# Variants of an antibody Fv against a type 12 methyltransferase

Target, a bacterial type 12 methyltransferase: MVDALPLRPGMRVIEIGRGPGAMAREIAARIGEGHVLAVDRSATAVKQAEAGCAAEIAAGRMSVREASAEDFALLPGEAPYDLAVAIRVGAFDGRFPAAGEQARPRLRAALVPGGKLYIDGGDPLREFPLSQ

Starting Fv, numbered sequentially along each chain: VH: QVQLVQSGAEVKKPGASVKVSCKAFGYTFTNLFIHWVRQAPGQGLEWVGVINPRYGKTRYAQKFQGRVTMTRDTSISTAYMELSRLRSDDTAVYYCARLVNGPNPTGFGYWGQGTMVTVSS VL: DIQMTQSPSSVSASVGDRVTIACQASQSIYLLLNWYQQRPGKAPQLLIYKASTLQSGVPSRFSGSGSGTDFTLTINSLQPEDFATYYCQQSRSGPRTFGGGTKLEIK

Predicted structure:
């Protein structure tokens, strides 16, 4: 799964969902000096990620944020991200298409020009269009 | 208190190699990357490369590819930079540096004192 | 590689003056720009990171602004200890390139 992402050293990456942060840690290991923001709407998932990724967080290579994709915004002074990934997230997998439409402009604004959102359901990943 | 302490000055002839050390204090060495930056006399700052001390993975500026090797010894919290096939224009102060603490940091908040490497015939 | 261009290369100023130093990137680095001060014979010291975030212990007379390709370091009410060389540095990608420096001289 992580192997299918076009990760490069120094990238800034948003992971949406996926609970306790295992994928975020794996991404952080691959991008080296970059940064991973793990976003989850669940306070429980955020606490689990904070505990499981404490070393990465202390080093500044990872951060965790309680937010939904449809309400997401960069914090003041936060640089945009190079790519995003969302695995089994209802806003993007067809289960909650209205949430996906609300999230689209939010993620577009959080990413650099040409930044992409990757989701499950491809080989093994596919691009979720953020334009229109 | 976070501190980076470097090895002493070196004088080398062209064609030789030099290995500079950087010992880290006051934090968990494997958590944060060590960068190397050099400065020729009277000149600006030049990034040489970076090592992830946890895994030993490195990235070098293209100018130094093939001549620089960065390593570390986690048992003594020490990073190393070795530069081979030295030439006179490698004469410089070599610094190790580490990012500031905090969420999503990008700036070098901690620097070693510098190691003067002089290359002369 | 992303090229960083500083201007001016040197500036003369008096204690109490307001000084601005410009830094331009060859392509967008968003907010990923840092500023350093280097006094003669010393290692550089971080002043500002992420374009405008002041490093702990740095006096409030220092400020940074800009985004994308154009950035400015401002020193309000220059003090004797501020006479030094200033470097910008991008941390967006590739080798972490520095600007050529701006030497701030008394007078």
């Amino acid at each position: 799964m992580v192997d299918a992402l076009p990760l490069r050293p120094g990238m800034r990456v948003i992971e949406i969902g996926r609970g306790p942060g295992a994928m975020a840690r794996e991404i952080a290991a691959r991008i080296g000096e970059g940064h991973v923001l793990a976003v989850d709407r669940s306070a429980t998932a955020v606490k689990q990620a904070e505990a499981g990724c404490a070393a990465e967080i202390a080093a500044g290579r990872m951060s965790v944020r309680e937010a939904s994709a449809e309400d997401f915004a960069l914090l003041p002074g936060e640089a945009p991200y190079d790519l995003a990934v969302a695995i089994r997230v209802g806003a993007f997998d067809g289960r909650f298409p209205a949430a996906g439409e609300q999230a689209r402009p939010r993620l577009r604004a959080a990413l650099v020009p040409g930044g992409k959102l990757y989701i499950d359901g491809g080989d093994p990943l596919r691009e979720f269009p953020l334009s229109q | 208190q976070v501190q980076l302490v470097q090895s002493g000055a070196e004088v080398k002839k062209p064609g030789a190699s030099v290995k500079v050390s950087c010992k880290a204090f006051g934090y968990t060495f494997t958590n944060l990357f060590i960068h190397w930056v050099r400065q020729a006399p009277g000149q600006g700052l030049e990034w040489v490369g970076v090592i992830n001390p946890r895994y030993g993975k490195t990235r070098y500026a293209q100018k130094f590819q093939g001549r620089v090797t960065m390593t570390r010894d986690t048992s003594i919290s020490t990073a190393y930079m070795e530069l081979s096939r030295l030439r006179s224009d490698d004469t410089a102060v070599y610094y190790c540096a580490r990012l500031v603490n905090g969420p999503n940091p990008t700036g070098f908040g901690y620097w070693g004192q510098g190691t003067m490497v002089t290359v002369s015939s | 590689d992303i090229q960083m261009t500083q201007s001016p290369s040197s500036v003369s100023a008096s204690v109490g003056d307001r000084v601005t130093i410009a830094c331009q990137a060859s392509q967008s680095i968003y907010l990923l720009l840092n500023w350093y001060q280097q006094r003669p014979g010393k290692a550089p010291q971080l002043l500002i990171y992420k374009a405008s975030t002041l490093q702990s212990g740095v006096p409030s007379r220092f400020s940074g602004s800009g985004s994308g390709t154009d950035f400015t370091l401002t020193i309000n009410s220059l003090q004797p200890e501020d006479f030094a060389t200033y470097y910008c540095q991008q941390s967006r990608s590739g080798p972490r390139t520095f600007g050529g420096g701006t030497k701030l001289e008394i007078k």

Every structure and effect reported here was computed by a predictive model, not measured.

## Round 1: heavy N104->G

Heavy N104, in CDR-H3, hydrogen-bonded to target R12 and rested against target H35. If it were changed to glycine, the model indicated, binding would probably improve. The G104 backbone hydrogen-bonded to both residues and to the backbone of target G60. Heavy N101 gained a bond to the target A58 backbone, while heavy P105 lost its packing against G60. Removing the side chain likely let the main chain approach more closely. This variant became the template for further changes.

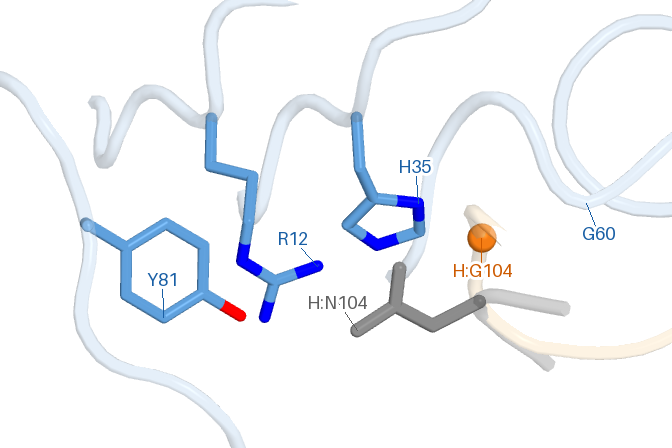
Heavy N104->G near target R12, H35, G60 and Y81, with the old residue gray, the new one orange and the target blue. Here and below, any dashes link polar atoms that lie close in one sampled model; the text counts only contacts that most of the models share.

## Round 2: light L31->N

Light L31, in CDR-L1, lay against target G77. Owing to its change to asparagine, the modelled complex strengthened. N31 hydrogen-bonded to the G77 backbone, suggesting that an amide suited this glycine's accessible main chain better than a hydrocarbon did. The change was kept.

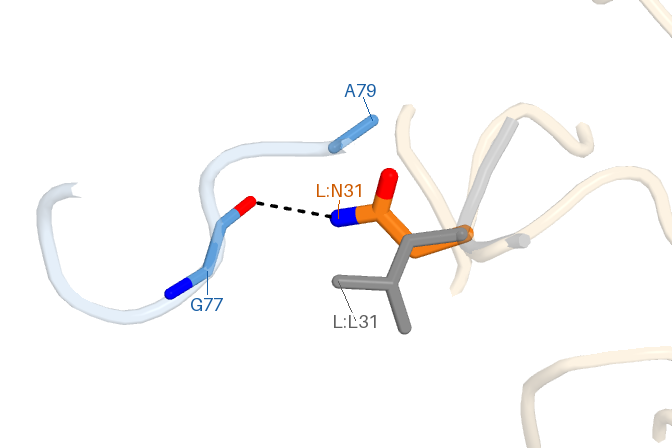
Light L31->N beside target G77 and A79.

## Round 3: heavy F33->H

Heavy F33, in CDR-H1, packed against target G32, E33 and R61. Histidine was tried, and binding dropped, per the model. The new ring kept the G32 contact and hydrogen-bonded to E33 but no longer reached R61. The salt bridge from heavy R59 to E33 and the bond from heavy N101 to target A58 also disappeared. The added hydrogen bond apparently could not offset these losses, and the template kept F33.

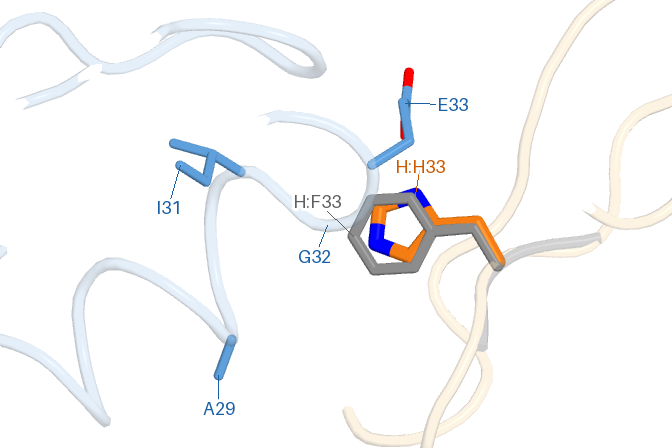
Heavy F33->H near target A29, I31, G32 and E33, with the old binder laid onto the new pose.

## Round 4: light R96->S

Light R96, in CDR-L3, only grazed target E33. The predicted outcome of changing it to serine was a large loss of binding. The model could not place the variant reliably, so no contacts could be read. A positive charge near E33 may have mattered more than the faint contact implied. R96 was retained.

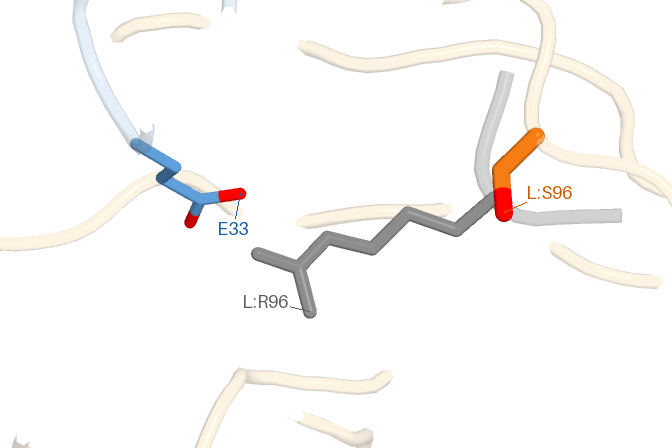
Light R96->S with target E33.

## Round 5: light L32->E

Light L32, in CDR-L1, sat against target A79. If glutamate took its place, predicted binding would be severely compromised. No dependable pose emerged. Pressing a charge against alanine's nonpolar methyl group was probably costly, and the template stayed as it was.

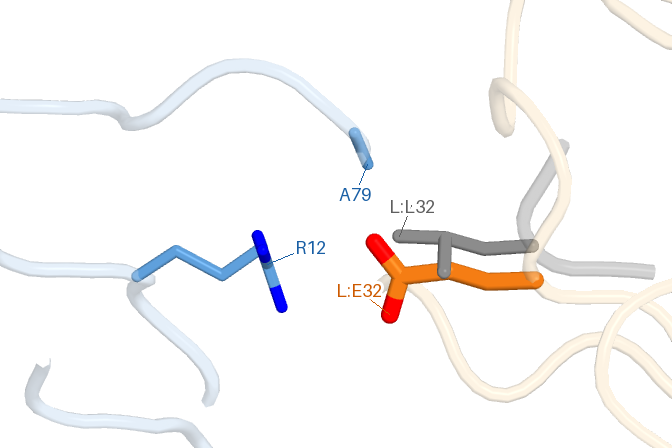
Light L32->E with target R12 and A79.

## Round 6: heavy G102->F

Heavy G102, in CDR-H3, brushed target A59 and G60. With the change to phenylalanine, the modelled complex weakened. The ring found no lasting partner, and heavy G104 lost its bond to target R12. Target E33 exchanged its salt bridge with heavy R59 for one with light R96 and gained contacts with heavy H35. The ring may have disturbed the loop's fit without adding packing of its own. It was not kept.

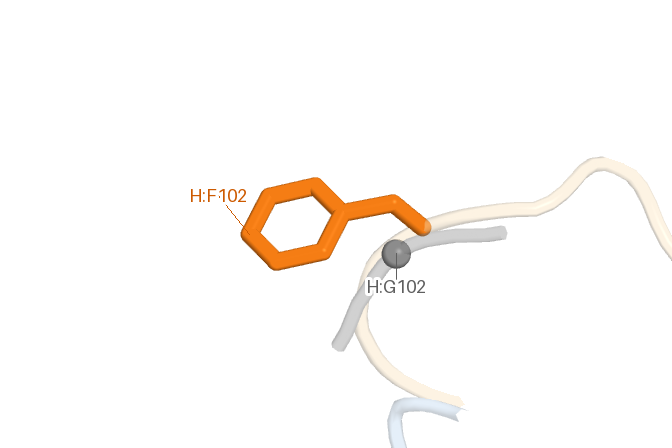
Heavy G102->F, with no target residue close enough to draw.

## Round 7: heavy V50->W, heavy V100->I and light L32->R

Heavy V50, in CDR-H2, lightly touched target E33; heavy V100, in CDR-H3, had no consistent contact; and light L32 rested on target A79. The three changes were tried together, and binding fell sharply, per the model. The pose was too uncertain to interpret. A charge at light 32 was a plausible cause, as in round 5, but so was the bulky tryptophan. None was carried forward.

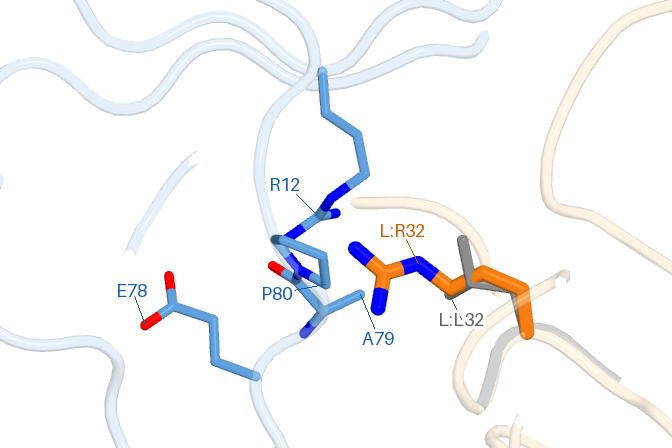
Light L32->R near target R12, E78, A79 and P80, with the variant laid onto the earlier design's pose.

## Round 8: heavy G102->S and P103->K

In CDR-H3, heavy G102 skimmed target A59 and G60, and heavy P103 skimmed target H35 and G60. The computed outcome of changing both was a steep loss of binding. No reliable complex was obtained. Losing proline may have loosened the loop beside G104, although the two effects could not be separated. The template was unchanged.

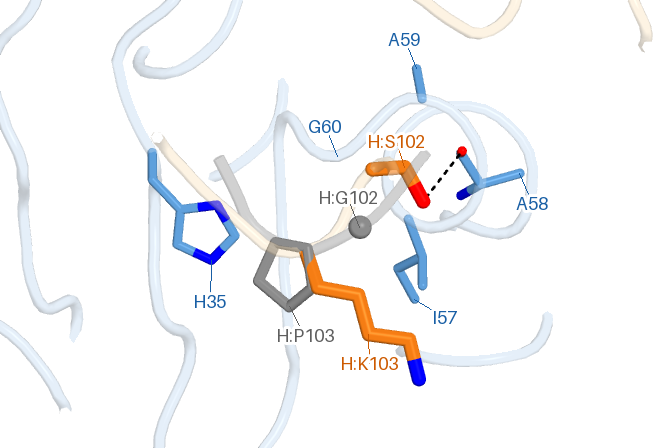
Heavy G102->S and P103->K with target H35 and I57 through G60.

## Round 9: heavy G102->K and light R96->I

Heavy G102 made marginal contact with target A59 and G60, as did light R96 with target E33. If both changes were made, binding would be expected to suffer greatly. The model settled on no clear pose. The resemblance to round 4 pointed to the missing arginine, without excluding an effect of the lysine. The pair was set aside.

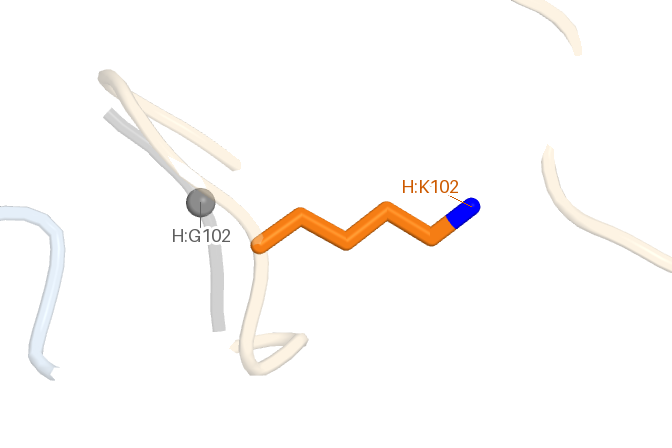
Heavy G102->K, with no target residue within drawing distance.

## Round 10: heavy N31->I, heavy G102->K and light Y30->F

Heavy N31, in CDR-H1, grazed target A55, A59 and R61, and heavy G102 grazed target A59 and G60. Light Y30, in CDR-L1, lay against target P80 and V112. Owing to the three changes, the predicted complex strengthened.

Heavy I31 packed against A59, light F30 added target A79 to the ring's contacts, and heavy K102 only brushed G60. Heavy R54 no longer sat near the like-charged target R61. Better nonpolar packing was a likely reason, though no single change could be credited. Lysine was tolerated at heavy 102 here, which further implicated light R96->I in round 9. All three changes entered the template.

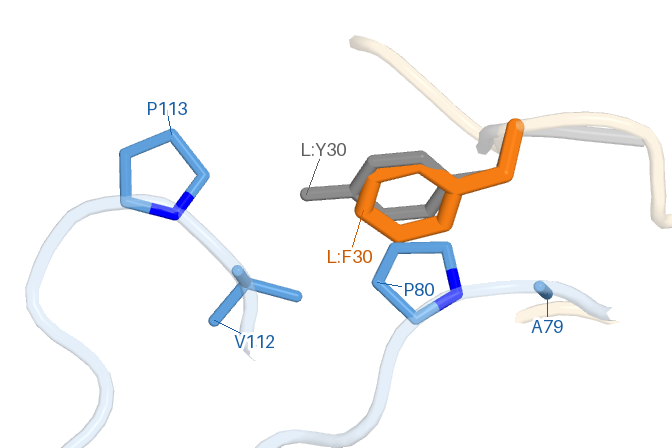
Light Y30->F with target A79, P80, V112 and P113.

## Round 11: heavy L32->Y, heavy F33->D and light F30->Y

In CDR-H1, heavy L32 contacted target A59, and heavy F33 covered target G32, E33 and R61. Light F30 touched target A79, P80 and V112. The predicted outcome of the three changes was a large loss of binding.

Heavy Y32 kept A59 and hydrogen-bonded to the target A58 backbone, heavy D33 formed a salt bridge with R61, and light Y30 lost A79. Giving up the F33 ring and placing an acid near target E33 probably outweighed the polar gains, though this was not isolated. The template stood.

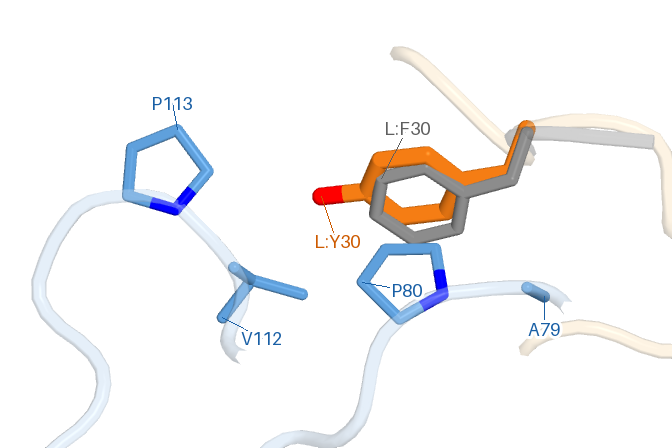
Light F30->Y with target A79, P80, V112 and P113.

## Round 12: heavy F33->L

Heavy F33 spanned target G32, E33 and R61. Leucine was tried, and binding dropped steeply, per the model. L33 reached only E33, suggesting that the site needed the breadth of the phenyl ring as well as its nonpolar character. F33 remained.

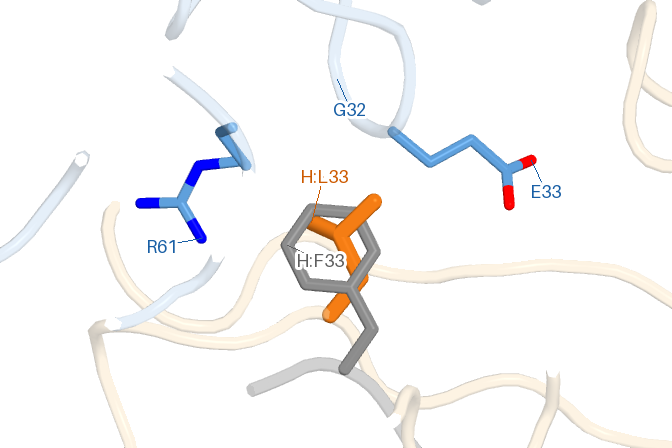
Heavy F33->L with target G32, E33 and R61.

## Round 13: heavy L99->V and N101->P

In CDR-H3, heavy L99 scarcely reached target E33, and heavy N101 hydrogen-bonded to the target A58 backbone. If both were changed, the model indicated, binding would probably improve. V99 remained marginal, while P101 traded the hydrogen bond for packing against target A59. Proline may also have stiffened the loop, but its share of the gain was not separable. Both changes joined the template.

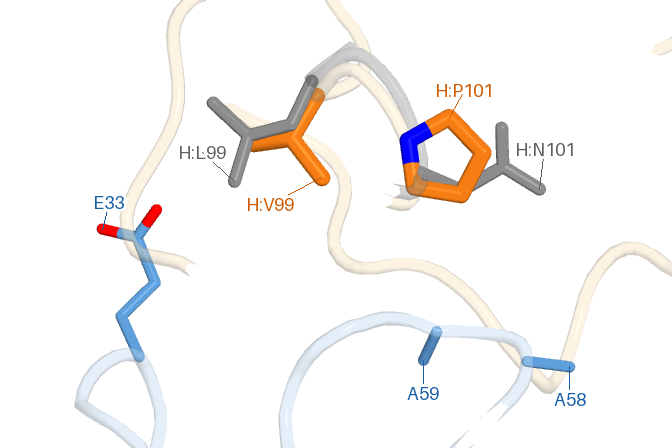
Heavy N101->P and L99->V with target E33, A58 and A59.

## Round 14: heavy V99->A

Heavy V99 made only glancing contact with target E33. After its change to alanine, the modelled complex stayed about as strong as before. A99 had no persistent target contact, suggesting that this side chain contributed little directly. The template kept valine.

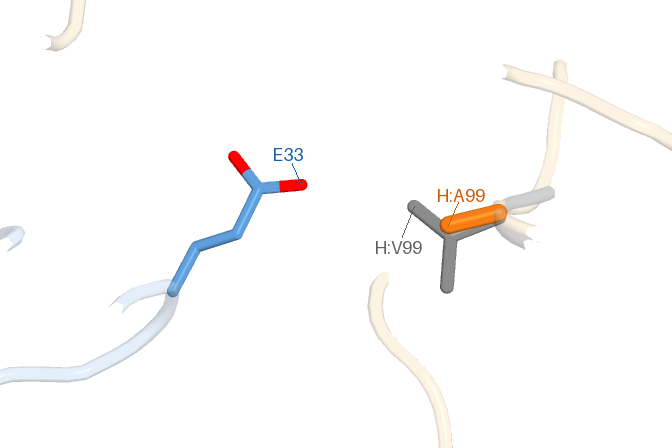
Heavy V99->A with target E33.

## Final design and target preferences

The round 13 template ranked highest, with predicted binding far better than the start and a confidently modelled interface. It carried heavy N31->I, L99->V, N101->P, G102->K and N104->G, plus light Y30->F and L31->N.

Final sequence: VH: QVQLVQSGAEVKKPGASVKVSCKAFGYTFTILFIHWVRQAPGQGLEWVGVINPRYGKTRYAQKFQGRVTMTRDTSISTAYMELSRLRSDDTAVYYCARVVPKPGPTGFGYWGQGTMVTVSS VL: DIQMTQSPSSVSASVGDRVTIACQASQSIFNLLNWYQQRPGKAPQLLIYKASTLQSGVPSRFSGSGSGTDFTLTINSLQPEDFATYYCQQSRSGPRTFGGGTKLEIK

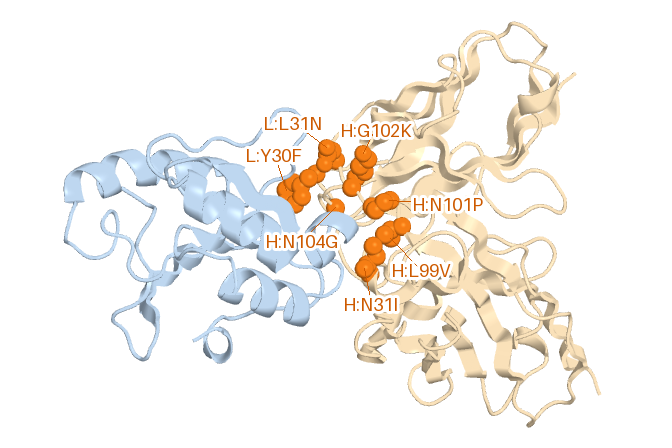
The final complex, with the target pale blue, the binder pale orange and side chains that differ from the start as orange spheres.

The predictions favored nonpolar packing on the target's small residues: heavy L32 and P101 against target A59, light L32 against target A79, and light F30 against target P80 and V112. Accessible target backbone suited glycine at heavy 104, beside target G60, and asparagine at light 31, beside target G77. Around target E33, the preferred residues were phenylalanine at heavy 33 and arginine at light 96, which formed a salt bridge in the final model alongside a hydrogen bond from heavy H35. Salt bridges from heavy R54 to target E56 and from light R92 to target D82 were present but untested.

The predictions argued against smaller or more polar residues at heavy 33, charge at light 32, phenylalanine at heavy 102 and removal of light R96. They favored new polar contacts only in variants that also preserved the packing of heavy F33 and the backbone bond from heavy G104 to target R12.